# Antibody Fv variants against a Rieske domain-containing protein

The binder covered a stretch of β-strands near the N-terminus of its target, a Rieske domain-containing protein from Alphaproteobacteria, together with a long, mostly loop segment at the C-terminus. It was an antibody Fv, and its heavy-chain CDR-H3 paired backbone to backbone with one of the strands, while its light-chain loops lay mainly along the C-terminal segment.

Target sequence: MSESWHKLIAQDEFPETGKLAAIVAGWYVLVAKTDDGFHAVNDRCTHQAALLSGGRIRRGAVMCPLHGARFEMATGRCIGGAYKDLRTFDLRVEDGQIEVCVPDEPPGMEEVPVES

Starting design: VH: EVQLLESGGGLVQPGGSLRLSCAASGFISNNSALSWVRQAPGKGLEWVSSINVGYDNTYYADSVKGRFTISRDNSKNTLYLQMNSLRAEDTAVYYCARTPVVITPGINETDVWGQGTTVTVSS VL: QAVLTQPASLSASPGASASLTCTLRSGFFVRVYIIYWYQQKPGSPPQYLLRYASESDKQQGSGVPSRFSGSKDASANAGILLISGLQSEDEADYYCMIQHRNAMVFGGGTKLTVL

Modelled complex:
Amino acid sequence: MSESWHKLIAQDEFPETGKLAAIVAGWYVLVAKTDDGFHAVNDRCTHQAALLSGGRIRRGAVMCPLHGARFEMATGRCIGGAYKDLRTFDLRVEDGQIEVCVPDEPPGMEEVPVES
Amino acid sequence: EVQLLESGGGLVQPGGSLRLSCAASGFISNNSALSWVRQAPGKGLEWVSSINVGYDNTYYADSVKGRFTISRDNSKNTLYLQMNSLRAEDTAVYYCARTPVVITPGINETDVWGQGTTVTVSS
Amino acid sequence: QAVLTQPASLSASPGASASLTCTLRSGFFVRVYIIYWYQQKPGSPPQYLLRYASESDKQQGSGVPSRFSGSKDASANAGILLISGLQSEDEADYYCMIQHRNAMVFGGGTKLTVL
């Protein structure tokens, strides 16, 4: 499937919270700044589909605010292995702009978070 | 605040050509799409073409592919629609619209539409 | 078969509520789309009203009264525009739209009459 790059935000405008939630061409994306750079994941916990963007980022991992499942931002890996890994998106910084790459096709039901 | 103003409409014979312009006042962010949407007399809204502002990717309705070309001139902050091989069914009011592609919390860009320009294709 | 289906007309009394539906064709799931709504009065361009993805991801257009609101009915696979406290000025055509594969896809429109 084809994918497209989208300009998200200037690097120097990135939130001081260290995270940014966005809907990018219909895809729910969470970007976090960690010690090793910027990373983008699907803003959907694989346990019960909660938004991850309300959760804390600690030591390069996001904790789901609903049940505390933890995922590495760089890889999407579920720490401890209890749940499926997160879908990740390619991210780059070009000319001071953070850009993310998402599919041209819309997300499936399994890729959209559920409102609590 | 962005405002859009279309121009270039008119009367043209079948098989003819016309170039529409959409002048933007204000900043068009790289996370937007600019589109042409038309409305035939007494009919609903029909999408014609879009351009993604970030990378200038272009998209066309099947009914206009090969006949219409969308483009931008960033130095003039202007969107164009080159319409060739015009047919009677292309008769419509043509609107320019800006729609966000990237939606972030706290930065709530809205949909913006122009006033329209009328194209009539008639013998 | 149309992607978005809207009833052609709807009538409601002043002060009442009108619920305008935008039903997605089988194979499209309302949960995954942002539903955009527009109002159009005769002789005028469409005016953006609002967009709705969820209660946490929605936007009211500039100057659009709060009596206009969006929602979704997942069981009907439909976007909903609710207009409460109907006024005579609300008589207009209403269009829904989704963005799909970089295209804008419009419903056929609903003519709302306020009697």
């Amino acid at each position: 499937m084809s994918e497209s790059w989208h300009k998200l935000i200037a690097q120097d405008e990135f939130p001081e919270t260290g995270k940014l939630a966005a809907i990018v061409a219909g895809w729910y994306v969470l970007v976090a700044k960690t010690d090793d750079g910027f990373h983008a994941v699907n803003d959907r916990c694989t346990h019960q589909a909660a938004l991850l963007s309300g959760g804390r980022i600690r030591r390069g991992a996001v904790m789901c605010p609903l049940h505390g499942a933890r995922f590495e931002m760089a890889t999407g890996r579920c720490i401890g292995g209890a749940y499926k890994d997160l879908r990740t998106f390619d991210l780059r910084v070009e000319d001071g702009q953070i850009e993310v790459c998402v599919p041209d096709e819309p997300p499936g039901m399994e890729e959209v978070p559920v409102e609590s | 605040e962005v405002q859009l103003l279309e121009s270039g409409g008119g009367l043209v014979q079948p098989g003819g050509s016309l170039r529409l312009s959409c002048a933007a006042s204000g900043f068009i962010s790289n996370n937007s799409a600019l589109s042409w949407v038309r409305q035939a007399p007494g009919k609903g809204l029909e999408w014609v073409s879009s351009i993604n502002v970030g990378y200038d990717n272009t998209y066309y309705a099947d009914s206009v592919k090969g006949r219409f070309t969308i483009s931008r001139d960033n130095s003039k902050n202007t969107l164009y629609l080159q319409m060739n091989s015009l047919r009677a069914e292309d008769t419509a009011v043509y609107y320019c619209a800006r729609t966000p592609v990237v939606i972030t919390p706290g930065i709530n860009e809205t949909d913006v539409w122009g006033q329209g320009t009328t194209v009539t294709v008639s013998s | 078969q149309a992607v978005l289906t809207q009833p052609a007309s709807l009538s409601a009394s002043p002060g009442a509520s009108a619920s305008l539906t935008c039903t997605l064709r089988s194979g499209f799931f309302v949960r995954v789309y942002i539903i955009y709504w527009y109002q159009q009065k005769p002789g005028s361009p469409p005016q953006y009203l609002l967009r709705y993805a969820s209660e946490s991801d929605k936007q009211q257009g500039s100057g659009v009264p709060s009596r206009f609101s969006g929602s979704k009915d997942a069981s009907a696979n439909a976007g909903i525009l609710l207009i409460s406290g109907l006024q005579s000025e609300d008589e207009a055509d209403y269009y829904c739209m989704i963005q799909h594969r970089n295209a804008m896809v419009f419903g056929g429109g609903t003519k709302l009459t306020v009697l």

All structures and effects on binding described here were computed predictions, and none was measured. Residues are numbered sequentially along each chain, not by an antibody scheme. Each mutant was made from and compared with the reference, the best design up to that point, beginning with the starting design.

1. Heavy-chain V101Y replaced a CDR-H3 valine that rested against target Ala25 and shared a backbone hydrogen bond with it. The mutant ranked lower than the reference. Tyrosine kept the hydrogen bond but packed against target His6 instead of Ala25, which suggested that the new contact did not make up for the close fit of the smaller side chain.

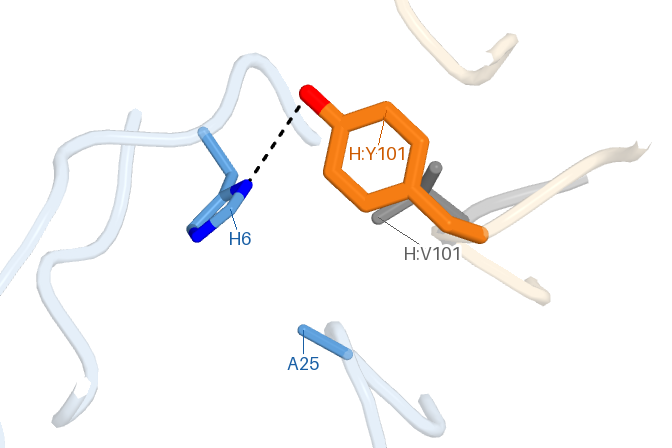
Heavy-chain V101Y beside target His6 and Ala25, with the old side chain in gray, the new one in orange and target residues in blue. The close-ups each come from a single predicted structure, whose polar contacts are dashed; some don't hold up in repeat predictions, and the text doesn't count them.

2. Light-chain I34W enlarged a CDR-L1 residue that lay against target Ile23. Predicted binding was reduced. Tryptophan still touched Ile23 and found no new partner, so the contacts alone did not explain the loss; the rigid ring may have fitted less comfortably than isoleucine.

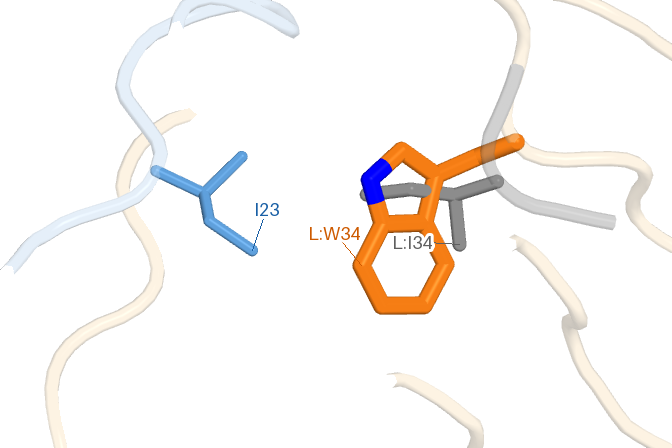
Light-chain I34W next to target Ile23.

3. Light-chain V32M lengthened a CDR-L1 side chain that nestled against target Met109 and Val112. This mutant was predicted to bind far worse. It could not be placed on the target with confidence, so its contacts were unknown. Methionine is also hydrophobic, making its length or lack of branching the likelier problem.

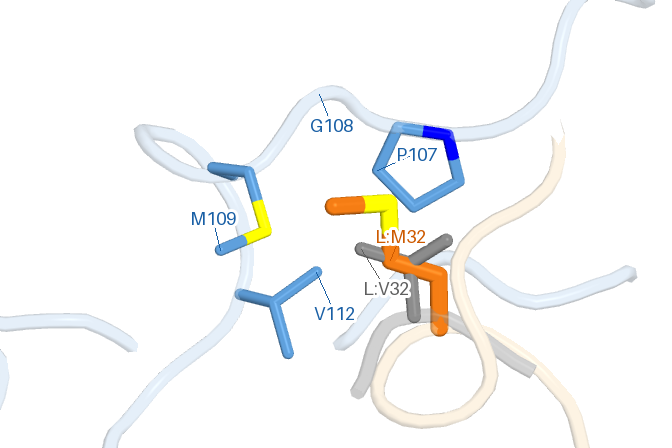
Light-chain V32M with target Pro107, Gly108, Met109 and Val112.

4. Light-chain V32E put a negative charge in place of the same valine, beside target Met109 and Val112. It ranked far lower than the reference. Again no reliable binding arrangement emerged. A carboxylate is costly to remove from water, and these nonpolar neighbours probably offered little in return.

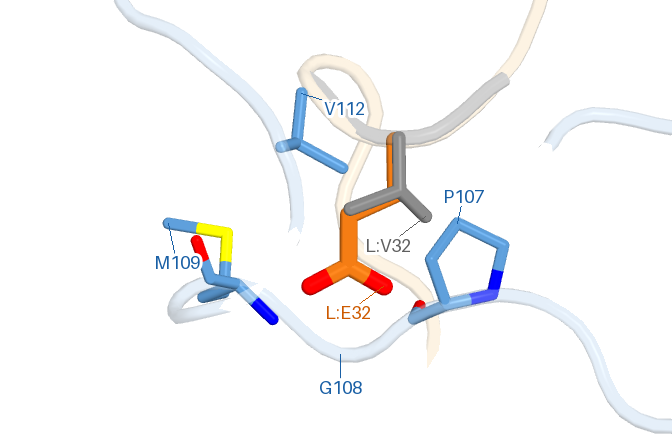
Light-chain V32E laid onto the pose of the reference, with target Pro107, Gly108, Met109 and Val112.

5. Heavy-chain P105R changed a CDR-H3 proline that only grazed target Ala21. Predicted binding was greatly improved, and the mutant became the reference. Arginine reached target Ser53 and formed a hydrogen bond. Removing proline may also have helped, since it restricts the backbone and lacks the amide hydrogen used in strand pairing.

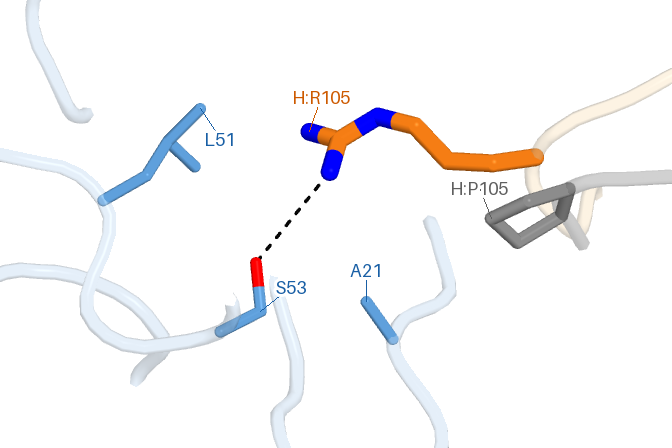
Heavy-chain P105R among target Ala21, Leu51 and Ser53.

6. Heavy-chain R105L exchanged that arginine, hydrogen-bonded to target Ser53, for a nonpolar residue. The mutant was predicted to bind worse, so arginine stayed. Leucine formed a backbone hydrogen bond with target Ala21 but lost the link to Ser53. This implied that the long polar side chain contributed something beyond the removal of proline.

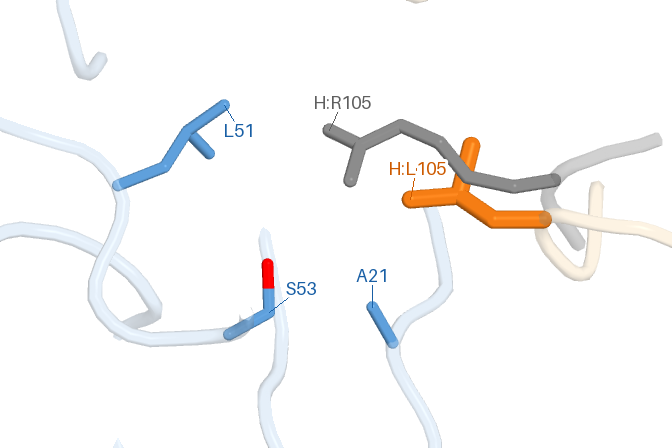
Heavy-chain R105L with target Ala21, Leu51 and Ser53.

7. Light-chain Y33K replaced a CDR-L1 tyrosine that packed against target Pro106. The resulting design ranked lower. Lysine made only a glancing contact with the proline. Aromatic rings stack well on proline, and a flexible charged chain was probably a poor substitute for that flat face.

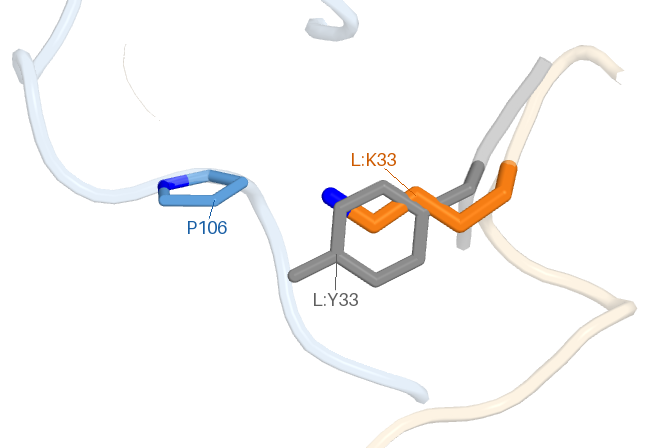
Light-chain Y33K beside target Pro106.

8. Heavy-chain V102L added one carbon to a CDR-H3 side chain in contact with target Val24. Predicted binding was sharply reduced, and the modelled complex was too uncertain to show new contacts. The valine sat between two residues that hydrogen-bonded to the target backbone, so its compact, β-branched shape, which favors extended strands, may have supported the pairing.

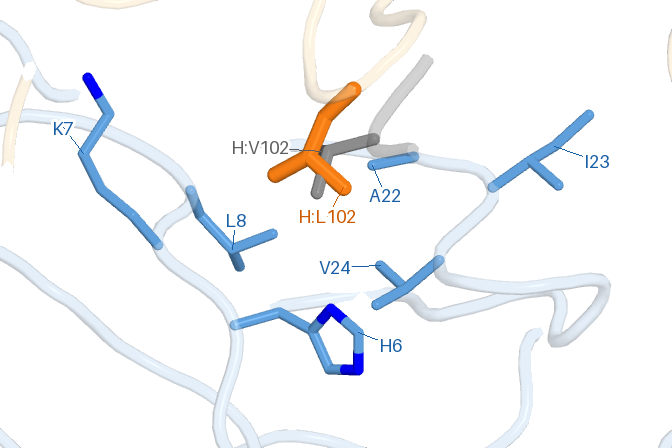
Heavy-chain V102L with target His6 to Leu8 and Ala22 to Val24.

9. Light-chain Y33M put methionine in place of the tyrosine that lay on target Pro106. The mutant ranked far lower. Methionine held no consistent contact with the target. Nearby, light-chain Arg31 gained a hydrogen bond to the backbone of target Pro113 and was no longer close to the like charge of target Arg44, but these changes did not rescue the design. Both substitutions at this position pointed to a need for the ring, although the contacts left unclear why methionine cost so much.

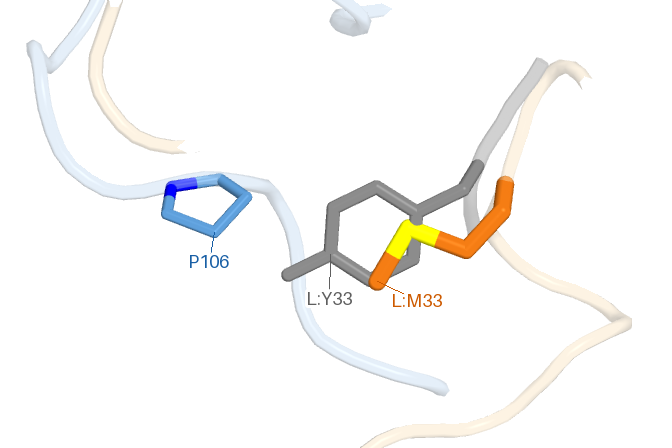
Light-chain Y33M beside target Pro106.

10. Heavy-chain G54I added a side chain to a CDR-H2 glycine whose backbone hydrogen-bonded to target Lys7. This design was predicted to bind much worse. Isoleucine packed against target His6 and Lys7, but the hydrogen bond disappeared and heavy-chain Tyr55 lost its own contact with Lys7. Glycine probably allowed a close approach or a backbone turn that isoleucine could not match.

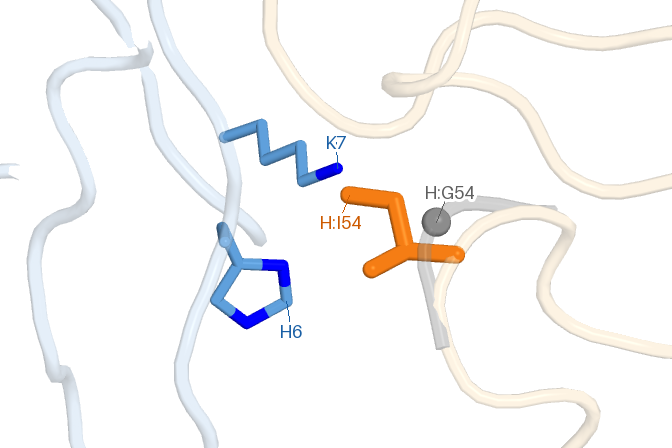
Heavy-chain G54I next to target His6 and Lys7.

11. Heavy-chain I103L altered a CDR-H3 residue whose backbone paired with that of target Ile23. The mutation reduced predicted binding. Leucine kept the same hydrogen bond, leaving no visible cause in the contacts. One possibility was that β-branched isoleucine held the loop in its extended shape more readily.

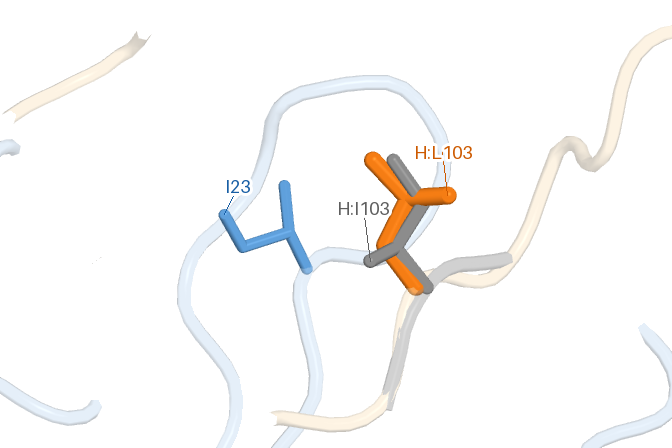
Heavy-chain I103L alongside target Ile23.

12. Light-chain V32W placed a large aromatic residue where valine met target Met109 and Val112. It ranked far below the reference. Tryptophan still touched both, but light-chain Arg31 lost its packing with Met109 and light-chain Asp57 came away from target Ile23, while heavy-chain Val102 gained a contact with target Leu8. The bulk appeared to shift the wider interface. Taken with methionine and glutamate, this suggested a site with little room for more than valine.

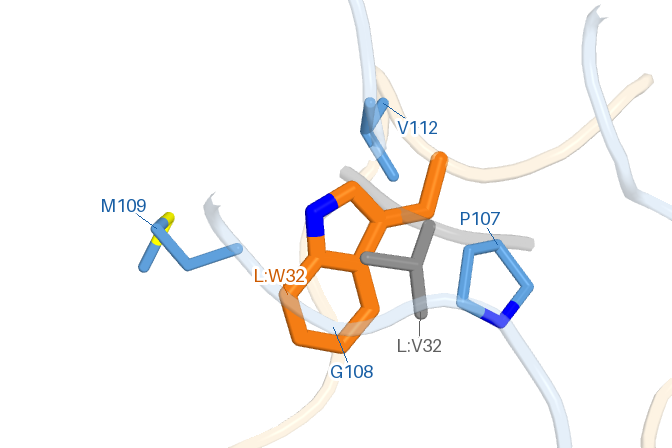
Light-chain V32W with target Pro107, Gly108, Met109 and Val112.

13. Light-chain N102R introduced a positive charge at a CDR-L3 position that just brushed target Asp104. The mutant was predicted to bind worse. Arginine formed a salt bridge with Asp104 and a hydrogen bond with target His6. Meanwhile heavy-chain Tyr55 gained packing against His6 and lost its hydrogen bond to target Arg92. The cause was unclear, but the new polar contacts may not have repaid the cost of ordering and desolvating arginine.

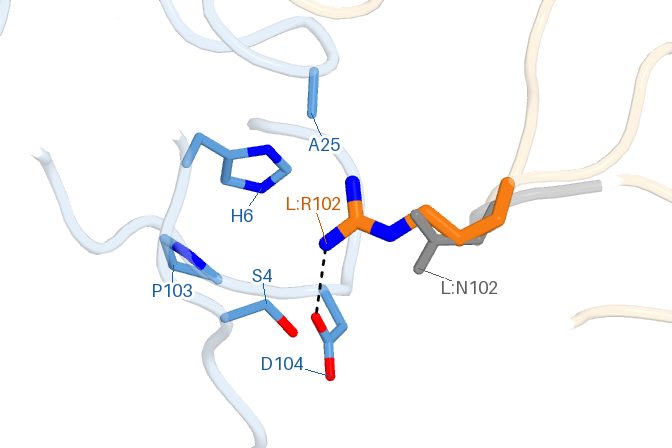
Light-chain N102R among target Ser4, His6, Ala25, Pro103 and Asp104.

14. Heavy-chain Y55F removed the hydroxyl from a CDR-H2 tyrosine that lay against target Trp5 and Lys7 and hydrogen-bonded to target Arg92 and Glu99. The mutant ranked higher and became the reference, with heavy-chain P105R retained. Phenylalanine gave up those hydrogen bonds and packed against target Trp5, His6, Lys7 and Glu99. The fit of the ring seemed to matter more than the bonds of the hydroxyl, whose charged partners could presumably interact with water instead.

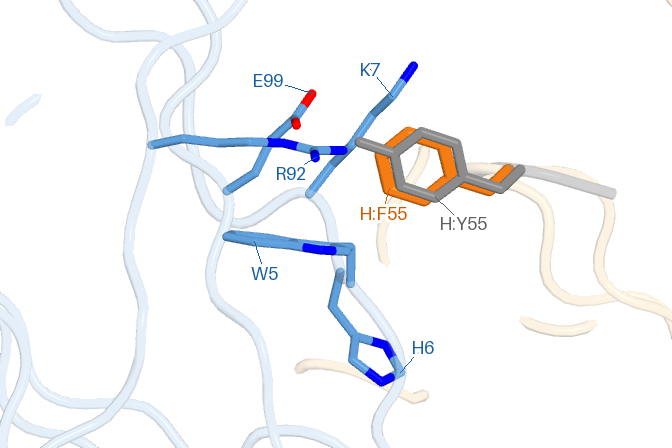
Heavy-chain Y55F with target Trp5, His6, Lys7, Arg92 and Glu99.

15. Light-chain S54D changed a CDR-L2 serine that touched and hydrogen-bonded to target Glu115. Predicted binding was greatly reduced. Aspartate found a hydrogen bond to target Tyr28 but brought its negative charge close to Glu115, and light-chain Ser56 lost its hydrogen bonds to that glutamate. Repulsion between the carboxylates probably broke up this small polar network.

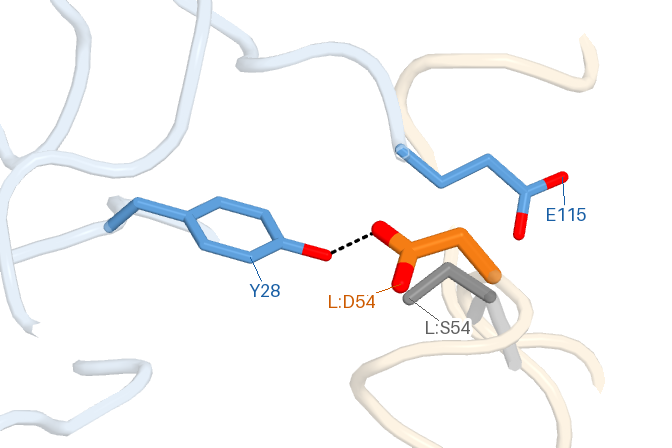
Light-chain S54D near target Tyr28 and Glu115.

16. Heavy-chain T104I replaced a CDR-H3 threonine that rested on target Leu20. The mutant was predicted to bind better and became the reference. Isoleucine kept that contact and also reached target Leu8 and Ile9. Elsewhere, heavy-chain Val102 gained contact with target His6, and light-chain Ser56 lost its backbone hydrogen bond to target Glu115. The likely benefit was fuller coverage of a hydrophobic patch by a side chain that remained β-branched.

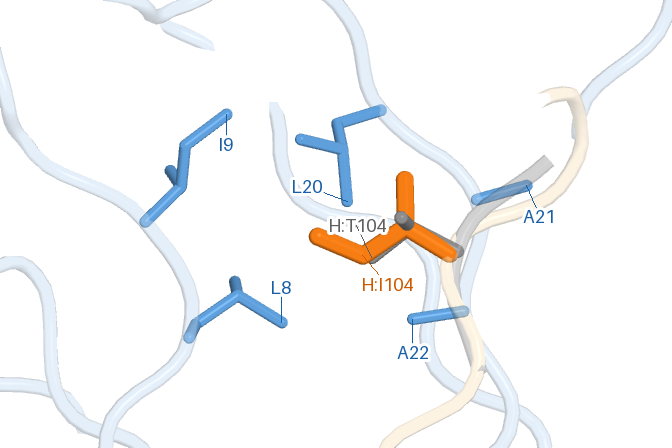
Heavy-chain T104I among target Leu8, Ile9, Leu20, Ala21 and Ala22.

The best design overall carried heavy-chain Y55F+T104I+P105R, with the light-chain sequence unchanged. It ranked far higher than the starting design, and its interface was predicted with confidence.

Final design: VH: EVQLLESGGGLVQPGGSLRLSCAASGFISNNSALSWVRQAPGKGLEWVSSINVGFDNTYYADSVKGRFTISRDNSKNTLYLQMNSLRAEDTAVYYCARTPVVIIRGINETDVWGQGTTVTVSS VL: QAVLTQPASLSASPGASASLTCTLRSGFFVRVYIIYWYQQKPGSPPQYLLRYASESDKQQGSGVPSRFSGSKDASANAGILLISGLQSEDEADYYCMIQHRNAMVFGGGTKLTVL

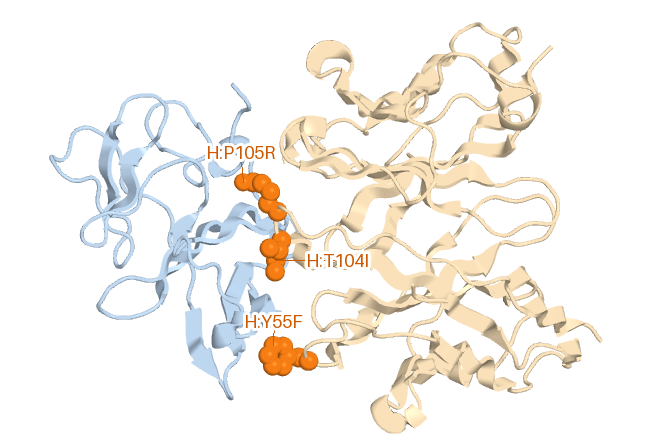
The whole final complex, with the target in pale blue, the binder in pale orange and the side chains of heavy-chain Y55F+T104I+P105R as orange spheres.

Against this target, the predictions favored a CDR-H3 that ran as an extra strand, bonding to the backbone of target Ala21, Ile23 and Ala25. Hydrophobic, β-branched residues did best along it: heavy-chain Val101, Val102, Ile103 and Ile104, the last covering target Leu8, Ile9 and Leu20. At heavy-chain position 105, arginine was preferred to proline or leucine. In the final model it paired with target Ala21, hydrogen-bonded to target Ser53 and formed a salt bridge with target Asp43. In CDR-H2, the predictions favored heavy-chain Gly54 beside target Lys7 and the plain aromatic ring of heavy-chain Phe55 against target Trp5 to Lys7.

On the light-chain side, they favored compact Val32 against target Met109 and Val112, aromatic Tyr33 near target Pro106, aliphatic Ile34 on target Ile23, and small, neutral Ser54 beside target Glu115. They argued against larger residues at light-chain positions 32 and 34 or heavy-chain positions 54 and 101, leucine in the paired CDR-H3 strand, loss of the light-chain Tyr33 ring, and negative charge near target Glu115. Arginine at light-chain position 102 was also disfavored, despite its salt bridge with target Asp104.